# Side-chain swaps in a minibinder against a GIN domain protein

The target is a putative auto-transporter adhesin head GIN domain-containing protein from Bacteroidaceae.

Target sequence: MYNYKNKGDRIMKTRMNILTLACALTCFSCVGTAHTIQPSKNYQTEKRSLGDIREVSTLSSIDVVYHQTSGSPYAEIYASDNVMPYVVLKESKGELRVYYQDGTSIQGENRCRVDVYAPSVSRFTTMASGDISIPKGLKTQGDIRFQTNASGDIECPTVQCNSLQAEINASGDIDVQQVNCQKLQASINASGDMTVHKAVCQHASLTINASGDLVVPNLQCQDIVKATVNASGDMVIKGSCQEAVLRDNASGDLAADNLKAVKVDAAVYGSGDLSCRASRSITARTYGSGSISYIGNPSQVVTEGKHIYKK

Starting minibinder: MTRKEMQKKLKEISKEIQKLLDNNQFKFAPYVEEFQQLHNGLEKAIVKKDSEAFEKYYKQAKELLEKMKEKQ

All structures here are computed, and every verdict on binding is a prediction from a modelled interface, not a measurement.

## 1. Q72R

Predicted binding is essentially unchanged, so the starting design remains the baseline. The binder's terminal Gln72 only grazes target Ile106, Gln107 and Gly108, and arginine only grazes Gln107. Although the pose shifts, this peripheral position seems to contribute little with either side chain.

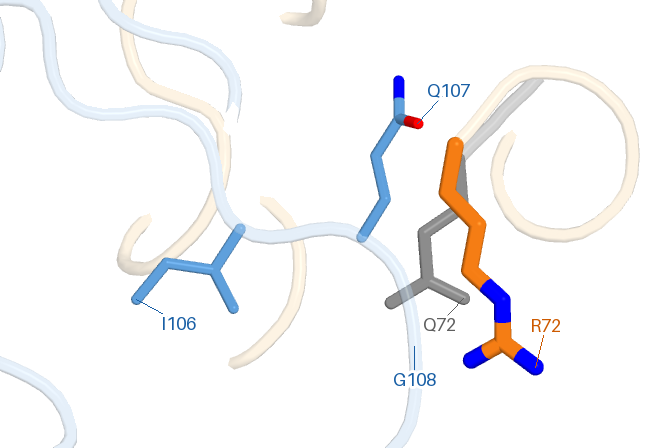
Q72R, with the old side chain in gray, the new one in orange, and target Ile106, Gln107 and Gly108 in blue. These views use one predicted model apiece and draw its polar contacts as dashes; the discussion ignores those that don't recur across predictions.

## 2. Q25P

This swap brings a predicted loss and is dropped. Gln25, in the loop between the binder's helices, rests against target Thr26, whereas the mutant has no reliable placement. Proline restricts the backbone and lacks an amide hydrogen, either of which could disturb this loop.

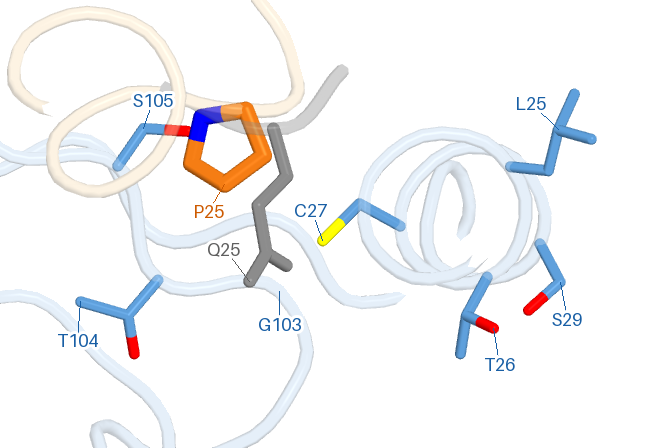
Q25P near target Thr26, Gly103, Thr104 and Ser105.

## 3. I46L

The predicted gain is large, and this mutant becomes the baseline. In binder helix 2, Ile46 has no consistent target contact, but Leu46 lies against target Ser211. In helix 1, Arg3 gains a hydrogen bond to the Ser211 backbone, while Lys11 and Gln18 settle against target Ser171 and Ala128. Leucine branches farther from the backbone and suits helices better, which may help seat the whole binder.

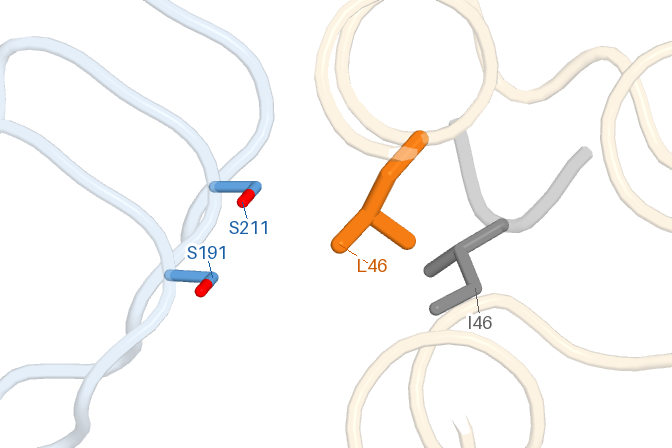
I46L beside target Ser191 and Ser211.

## 4. D22S

Predicted binding is sharply reduced, and the swap is discarded. Asp22, in binder helix 1, hydrogen-bonds to both the side chain and backbone of target Ser129. Serine keeps the packing against target Ser60 and Ser61 but loses those bonds, and the pose shifts. The carboxylate probably anchors the helix in a way the shorter hydroxyl cannot.

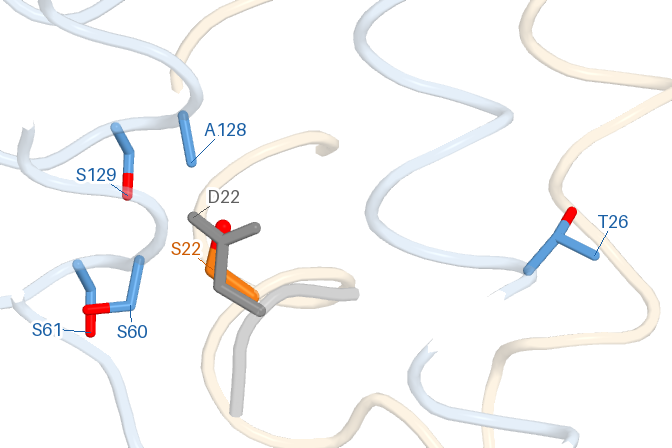
D22S with target Ser60, Ser61, Ala128 and Ser129.

## 5. K19Y + V32A

The pair is computed to be favorable, and both swaps enter the baseline. In binder helix 1, Lys19 merely brushes target Ser61 and Ser129, while Tyr19 lays its broad side chain against Ser61. In helix 2, Val32 contacts target Cys23, and the smaller alanine meets target Leu19 instead. Either change could improve the fit, and their contributions cannot be separated.

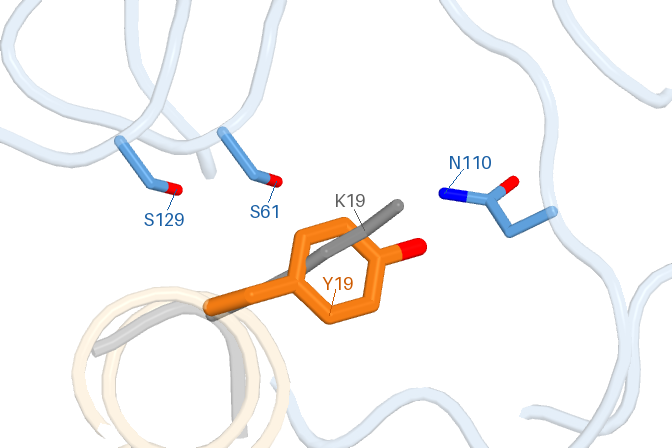
K19Y near target Ser61, Asn110 and Ser129.

## 6. Q36S + V47F

A large predicted loss rules this mutant out, and its position on the target is uncertain. Both sites lie in binder helix 2. In the baseline, Gln36 leans on target Leu19, while Val47 fits against target Ala210 and bonds through its backbone to Ser232. Serine may be too short, or phenylalanine too bulky for that close approach.

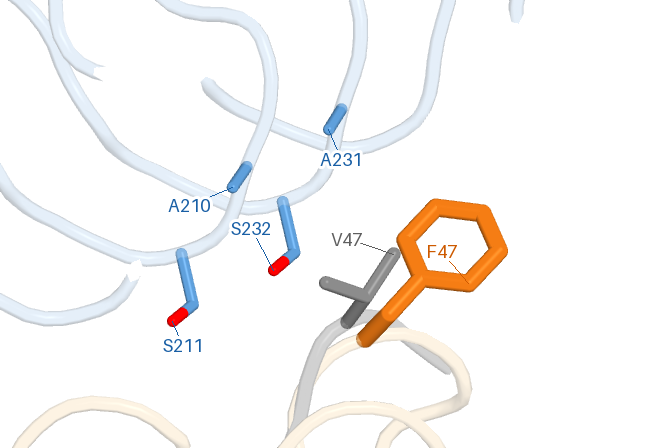
V47F overlaid on the baseline pose, with target Ala210, Ser211, Ala231 and Ser232.

## 7. L21I + E33D + F35W

These swaps are computed to be strongly unfavorable and are not kept. Binder Phe35, in helix 2, nestles against target Ile18 and Leu19, but the larger tryptophan finds no stable partner. Nearby Glu33 and helix 1's Leu21 have only glancing contacts, and their replacements add nothing firmer. Lost hydrophobic packing is a plausible cause, though both of those replacements also favor helices less.

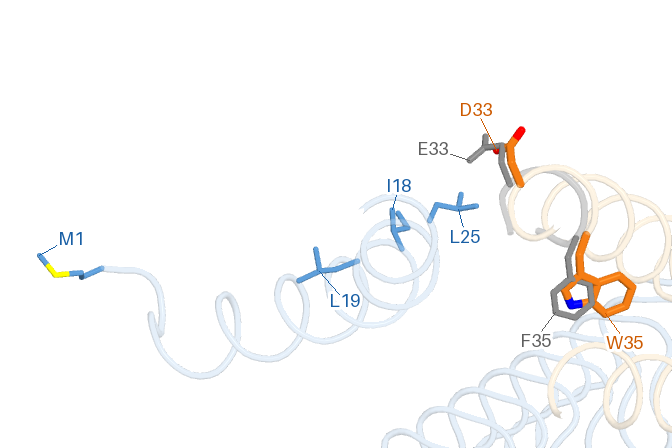
F35W and E33D with target Ile18, Leu19 and Leu25.

## 8. E33G

Predicted binding falls steeply, so the baseline stands. Binder Glu33 hardly reaches target Leu19, and losing so faint a contact does not explain the result. Glycine may loosen helix 2, as aspartate might have in the previous mutant. Consistent with a wider disturbance, binder Gln36 leaves Leu19, and Lys49 loses its hydrogen bond to the target's Ser251 backbone.

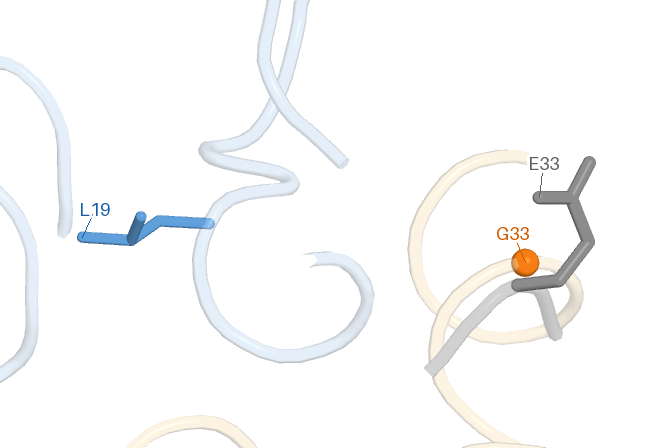
E33G beside target Leu19.

## 9. L10N + N24H + A29L

Predicted binding is improved, and all three swaps join the baseline. In binder helix 1, Asn10 replaces leucine's packing on target Ser191 with a hydrogen bond. In the loop, His24 keeps asparagine's bond to target Ser105, adds one to the Ile106 backbone and rests on Gln107. In helix 2, Ala29 only skims target Thr26, whereas Leu29 packs against target Leu25.

Neighboring binder Gln25 also gains a bond to the target's Tyr100 backbone, although Lys4 loses a salt bridge to target Asp193. The new side chains appear to match their surroundings, polar with polar and greasy with greasy, but none can be credited alone.

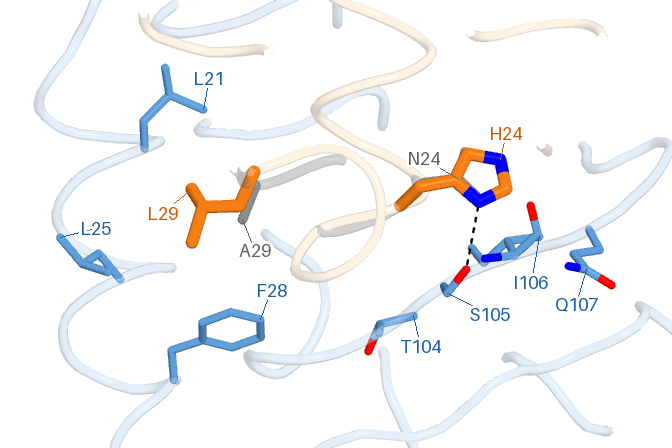
N24H and A29L with target Leu25, Ser105, Ile106 and Gln107.

## 10. A32V + Q36M + K44L

The result is a large predicted loss with no dependable pose, and the mutant is set aside. All three sites are in binder helix 2. Ala32 and Gln36 now sit against target Leu21 and Ile18, respectively, while Lys44 has no regular partner. Valine may crowd the space alanine occupies, though the other swaps could be responsible. More hydrophobicity does not guarantee a better fit.

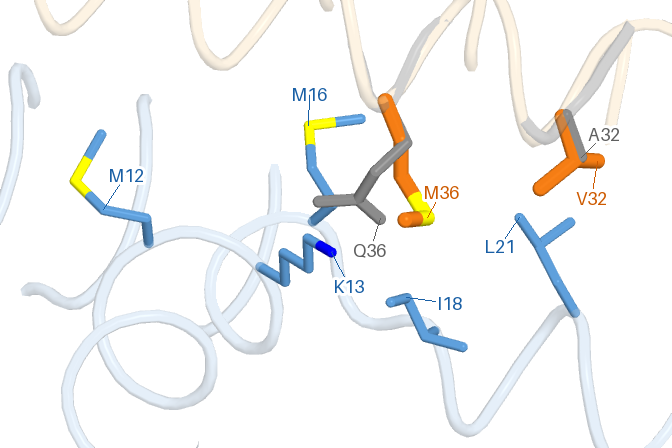
Q36M and A32V overlaid on the baseline pose, near target Met16, Ile18 and Leu21.

## 11. R3S + F26M

This pair greatly reduces predicted binding and is rejected, with no trustworthy placement found. Arg3, in binder helix 1, forms salt bridges with target Asp213 and Asp234. Phe26, at the start of helix 2, is tucked among target Phe28, Thr33, Ala34 and Gly103. Serine lacks arginine's charge and reach, and methionine lacks the flat ring, so two separate anchors may be weakened.

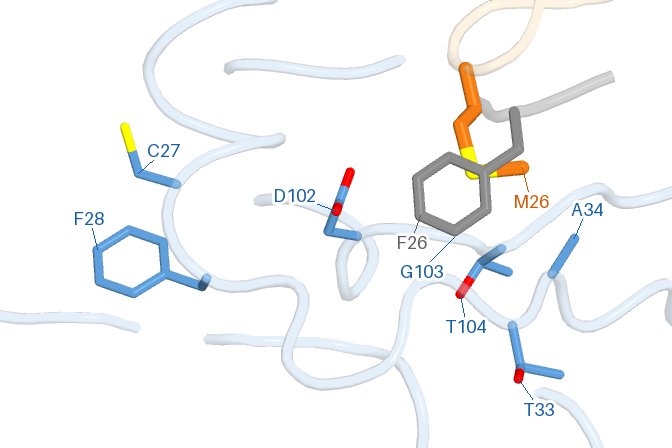
F26M among target Phe28, Thr33, Ala34 and Gly103.

## 12. Q18E + F26W

The baseline stays, as this mutant gives a large predicted loss. Of binder Phe26's partners, Trp26 keeps only target Gly103, suggesting that aromatic character alone is insufficient. In helix 1, Gln18 lies on target Ala128 and Ser129, but Glu18 only brushes other residues in a shifted pose. Its negative charge may suit this aspartate-rich face poorly, and binder Lys15 also loses its salt bridge to target Asp153.

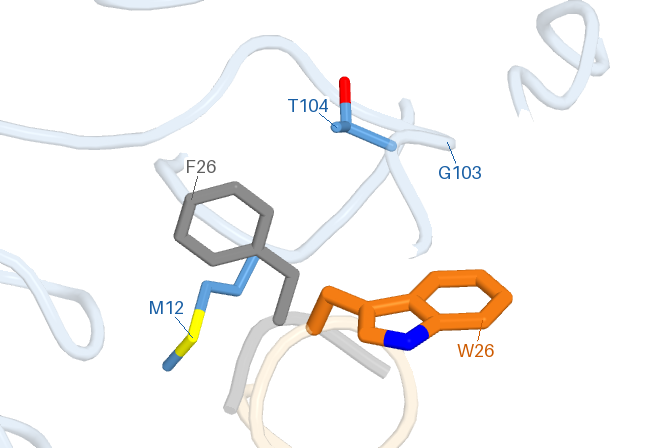
F26W with the old binder overlaid on the new pose, near target Met12, Gly103 and Thr104.

## 13. N40I + E43L

Computed to be highly unfavorable, these helix 2 swaps are left behind. The model cannot place the mutant with confidence. Binder Asn40 has no lasting target contact, but Glu43 hydrogen-bonds to the backbone and side chain of target Ser191. Leucine's side chain can make neither bond, making it the likelier cause, though it is not tested alone.

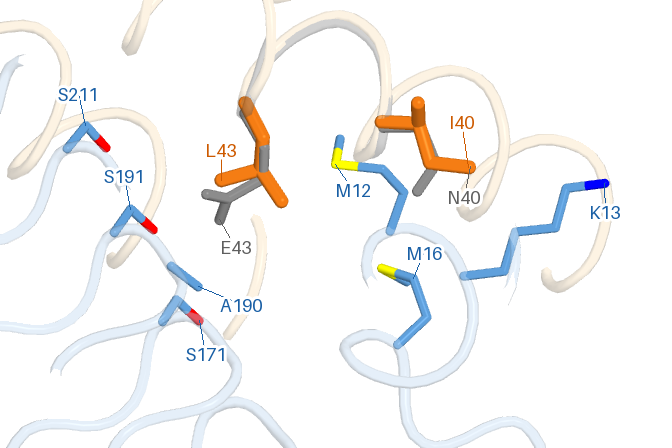
E43L and N40I overlaid on the baseline pose, near target Met16, Ala190, Ser191 and Ser211.

## 14. D22W + F26K

Predicted binding is reduced, and neither swap is retained. Binder Trp22 spreads over target Leu59, Ser60 and Ala128 but gives up aspartate's bonds to Ser129. Lys26 still touches target Gly103 and bonds to the Gly32 backbone, yet loses the ring's other packing. These new contacts, along with new salt bridges from helix 1, may partly compensate without matching the originals.

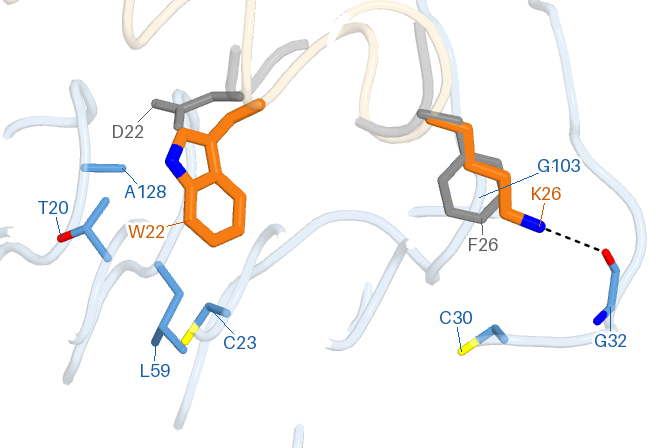
D22W and F26K with target Gly32, Leu59, Gly103 and Ala128.

## 15. D22E + Q25L + L46I

The predicted loss is large and the pose unresolved, so the baseline holds. Binder Glu22 keeps aspartate's charge but may be too long for target Ser129. In the loop, leucine removes the polar side chain of Gln25, a residue that bonds to the target backbone at Tyr100, Gly103 and Thr104. L46I undoes an earlier predicted gain. Each swap could contribute.

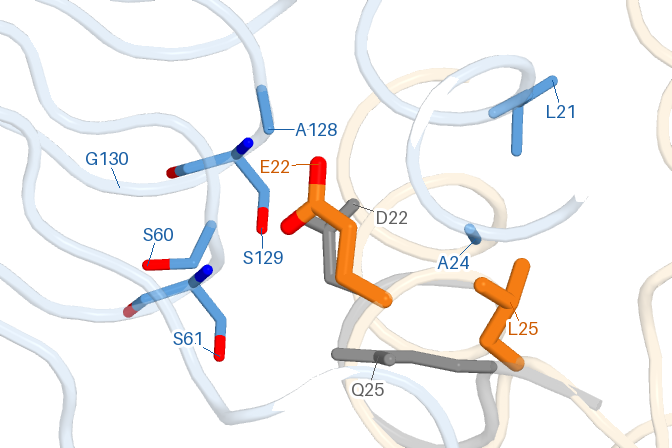
D22E and Q25L overlaid on the baseline pose, near target Ser60, Ser61, Ala128 and Ser129.

## 16. F26E

On its own, this swap causes a large predicted loss and is discarded, with no credible pose emerging. Glutamate replaces the binder ring that sits among target Phe28, Thr33, Ala34 and Gly103. Taken with the methionine, tryptophan and lysine mutants, this suggests that the site depends on phenylalanine's particular shape as well as its nonpolar surface.

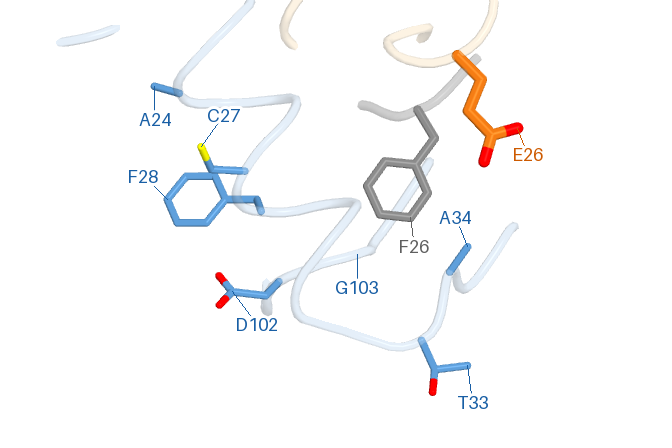
F26E among target Phe28, Thr33, Ala34 and Gly103.

## 17. R3N + V47N + K49D

Predicted binding is much reduced, and the mutant is not adopted. The binder takes a different pose, in which Asn3 lacks arginine's salt bridges and Asp49, in the loop after helix 2, loses lysine's contacts with target Ser232 and Ser251. Asn47 leaves target Ala210 and bonds to Tyr269 and Ser289, apparently without making up the difference. Losing positive charge near the target's aspartates may contribute.

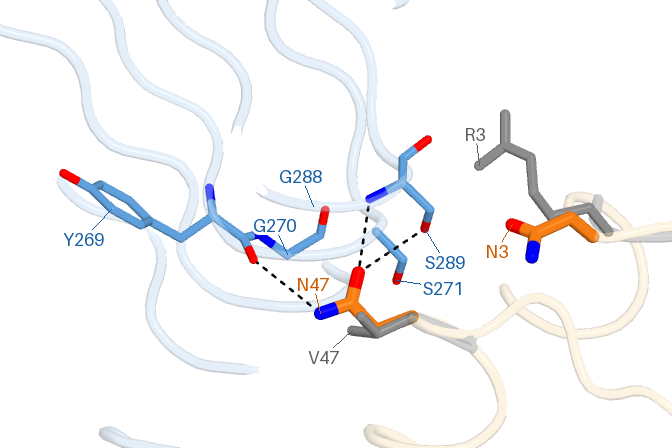
V47N and R3N with the old binder overlaid on the new pose, near target Tyr269, Ser271 and Ser289.

## What the predictions favor

The best design is mutant 9, carrying L10N + K19Y + N24H + A29L + V32A + I46L. It shows a large predicted gain over the start, with a confidently modelled interface.

Final sequence: MTRKEMQKKNKEISKEIQYLLDNHQFKFLPYAEEFQQLHNGLEKALVKKDSEAFEKYYKQAKELLEKMKEKQ

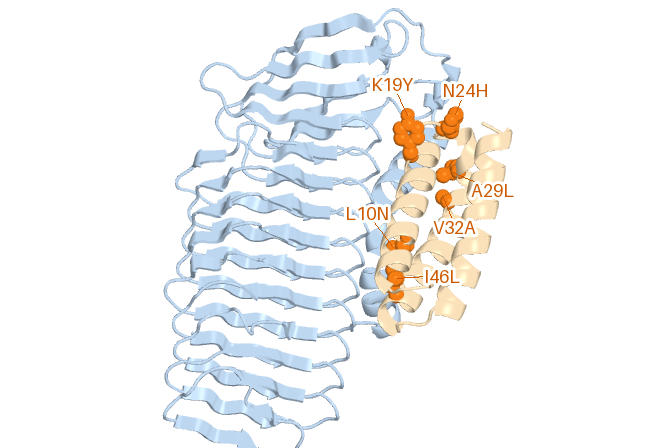
The whole final complex, with the target in pale blue, the binder in pale orange and side chains that differ from the start as orange spheres.

The target presents a row of aspartates beside serine-rich loops. The predictions favor long, positive binder side chains along that row: Arg3 for target Asp213 and Asp234, Lys11 for Asp173, and Lys15 for Asp131 and Asp153. The serines suit hydrogen-bonding partners of the proper reach, notably binder Asp22 for target Ser129, and Asn10 and Glu43 for Ser191. Binder Asn23, His24 and Gln25 supply polar contacts to the target stretch from Tyr100 to Gln107.

Packing calls for specific shapes. Binder Phe26 and Leu46 have the clearest support from single swaps. Tyr19, Leu29, Ala32, Phe35 and Val47 also fit, on evidence from combined swaps, with Leu29, Ala32 and Phe35 facing the target's hydrophobic N-terminal helix.

The predictions argue against proline at binder position 25, glycine at 33, and replacing Asp22 or Phe26. More tentatively, they discourage removing positive charge near the aspartates or trading hydrogen bonds for hydrophobic bulk.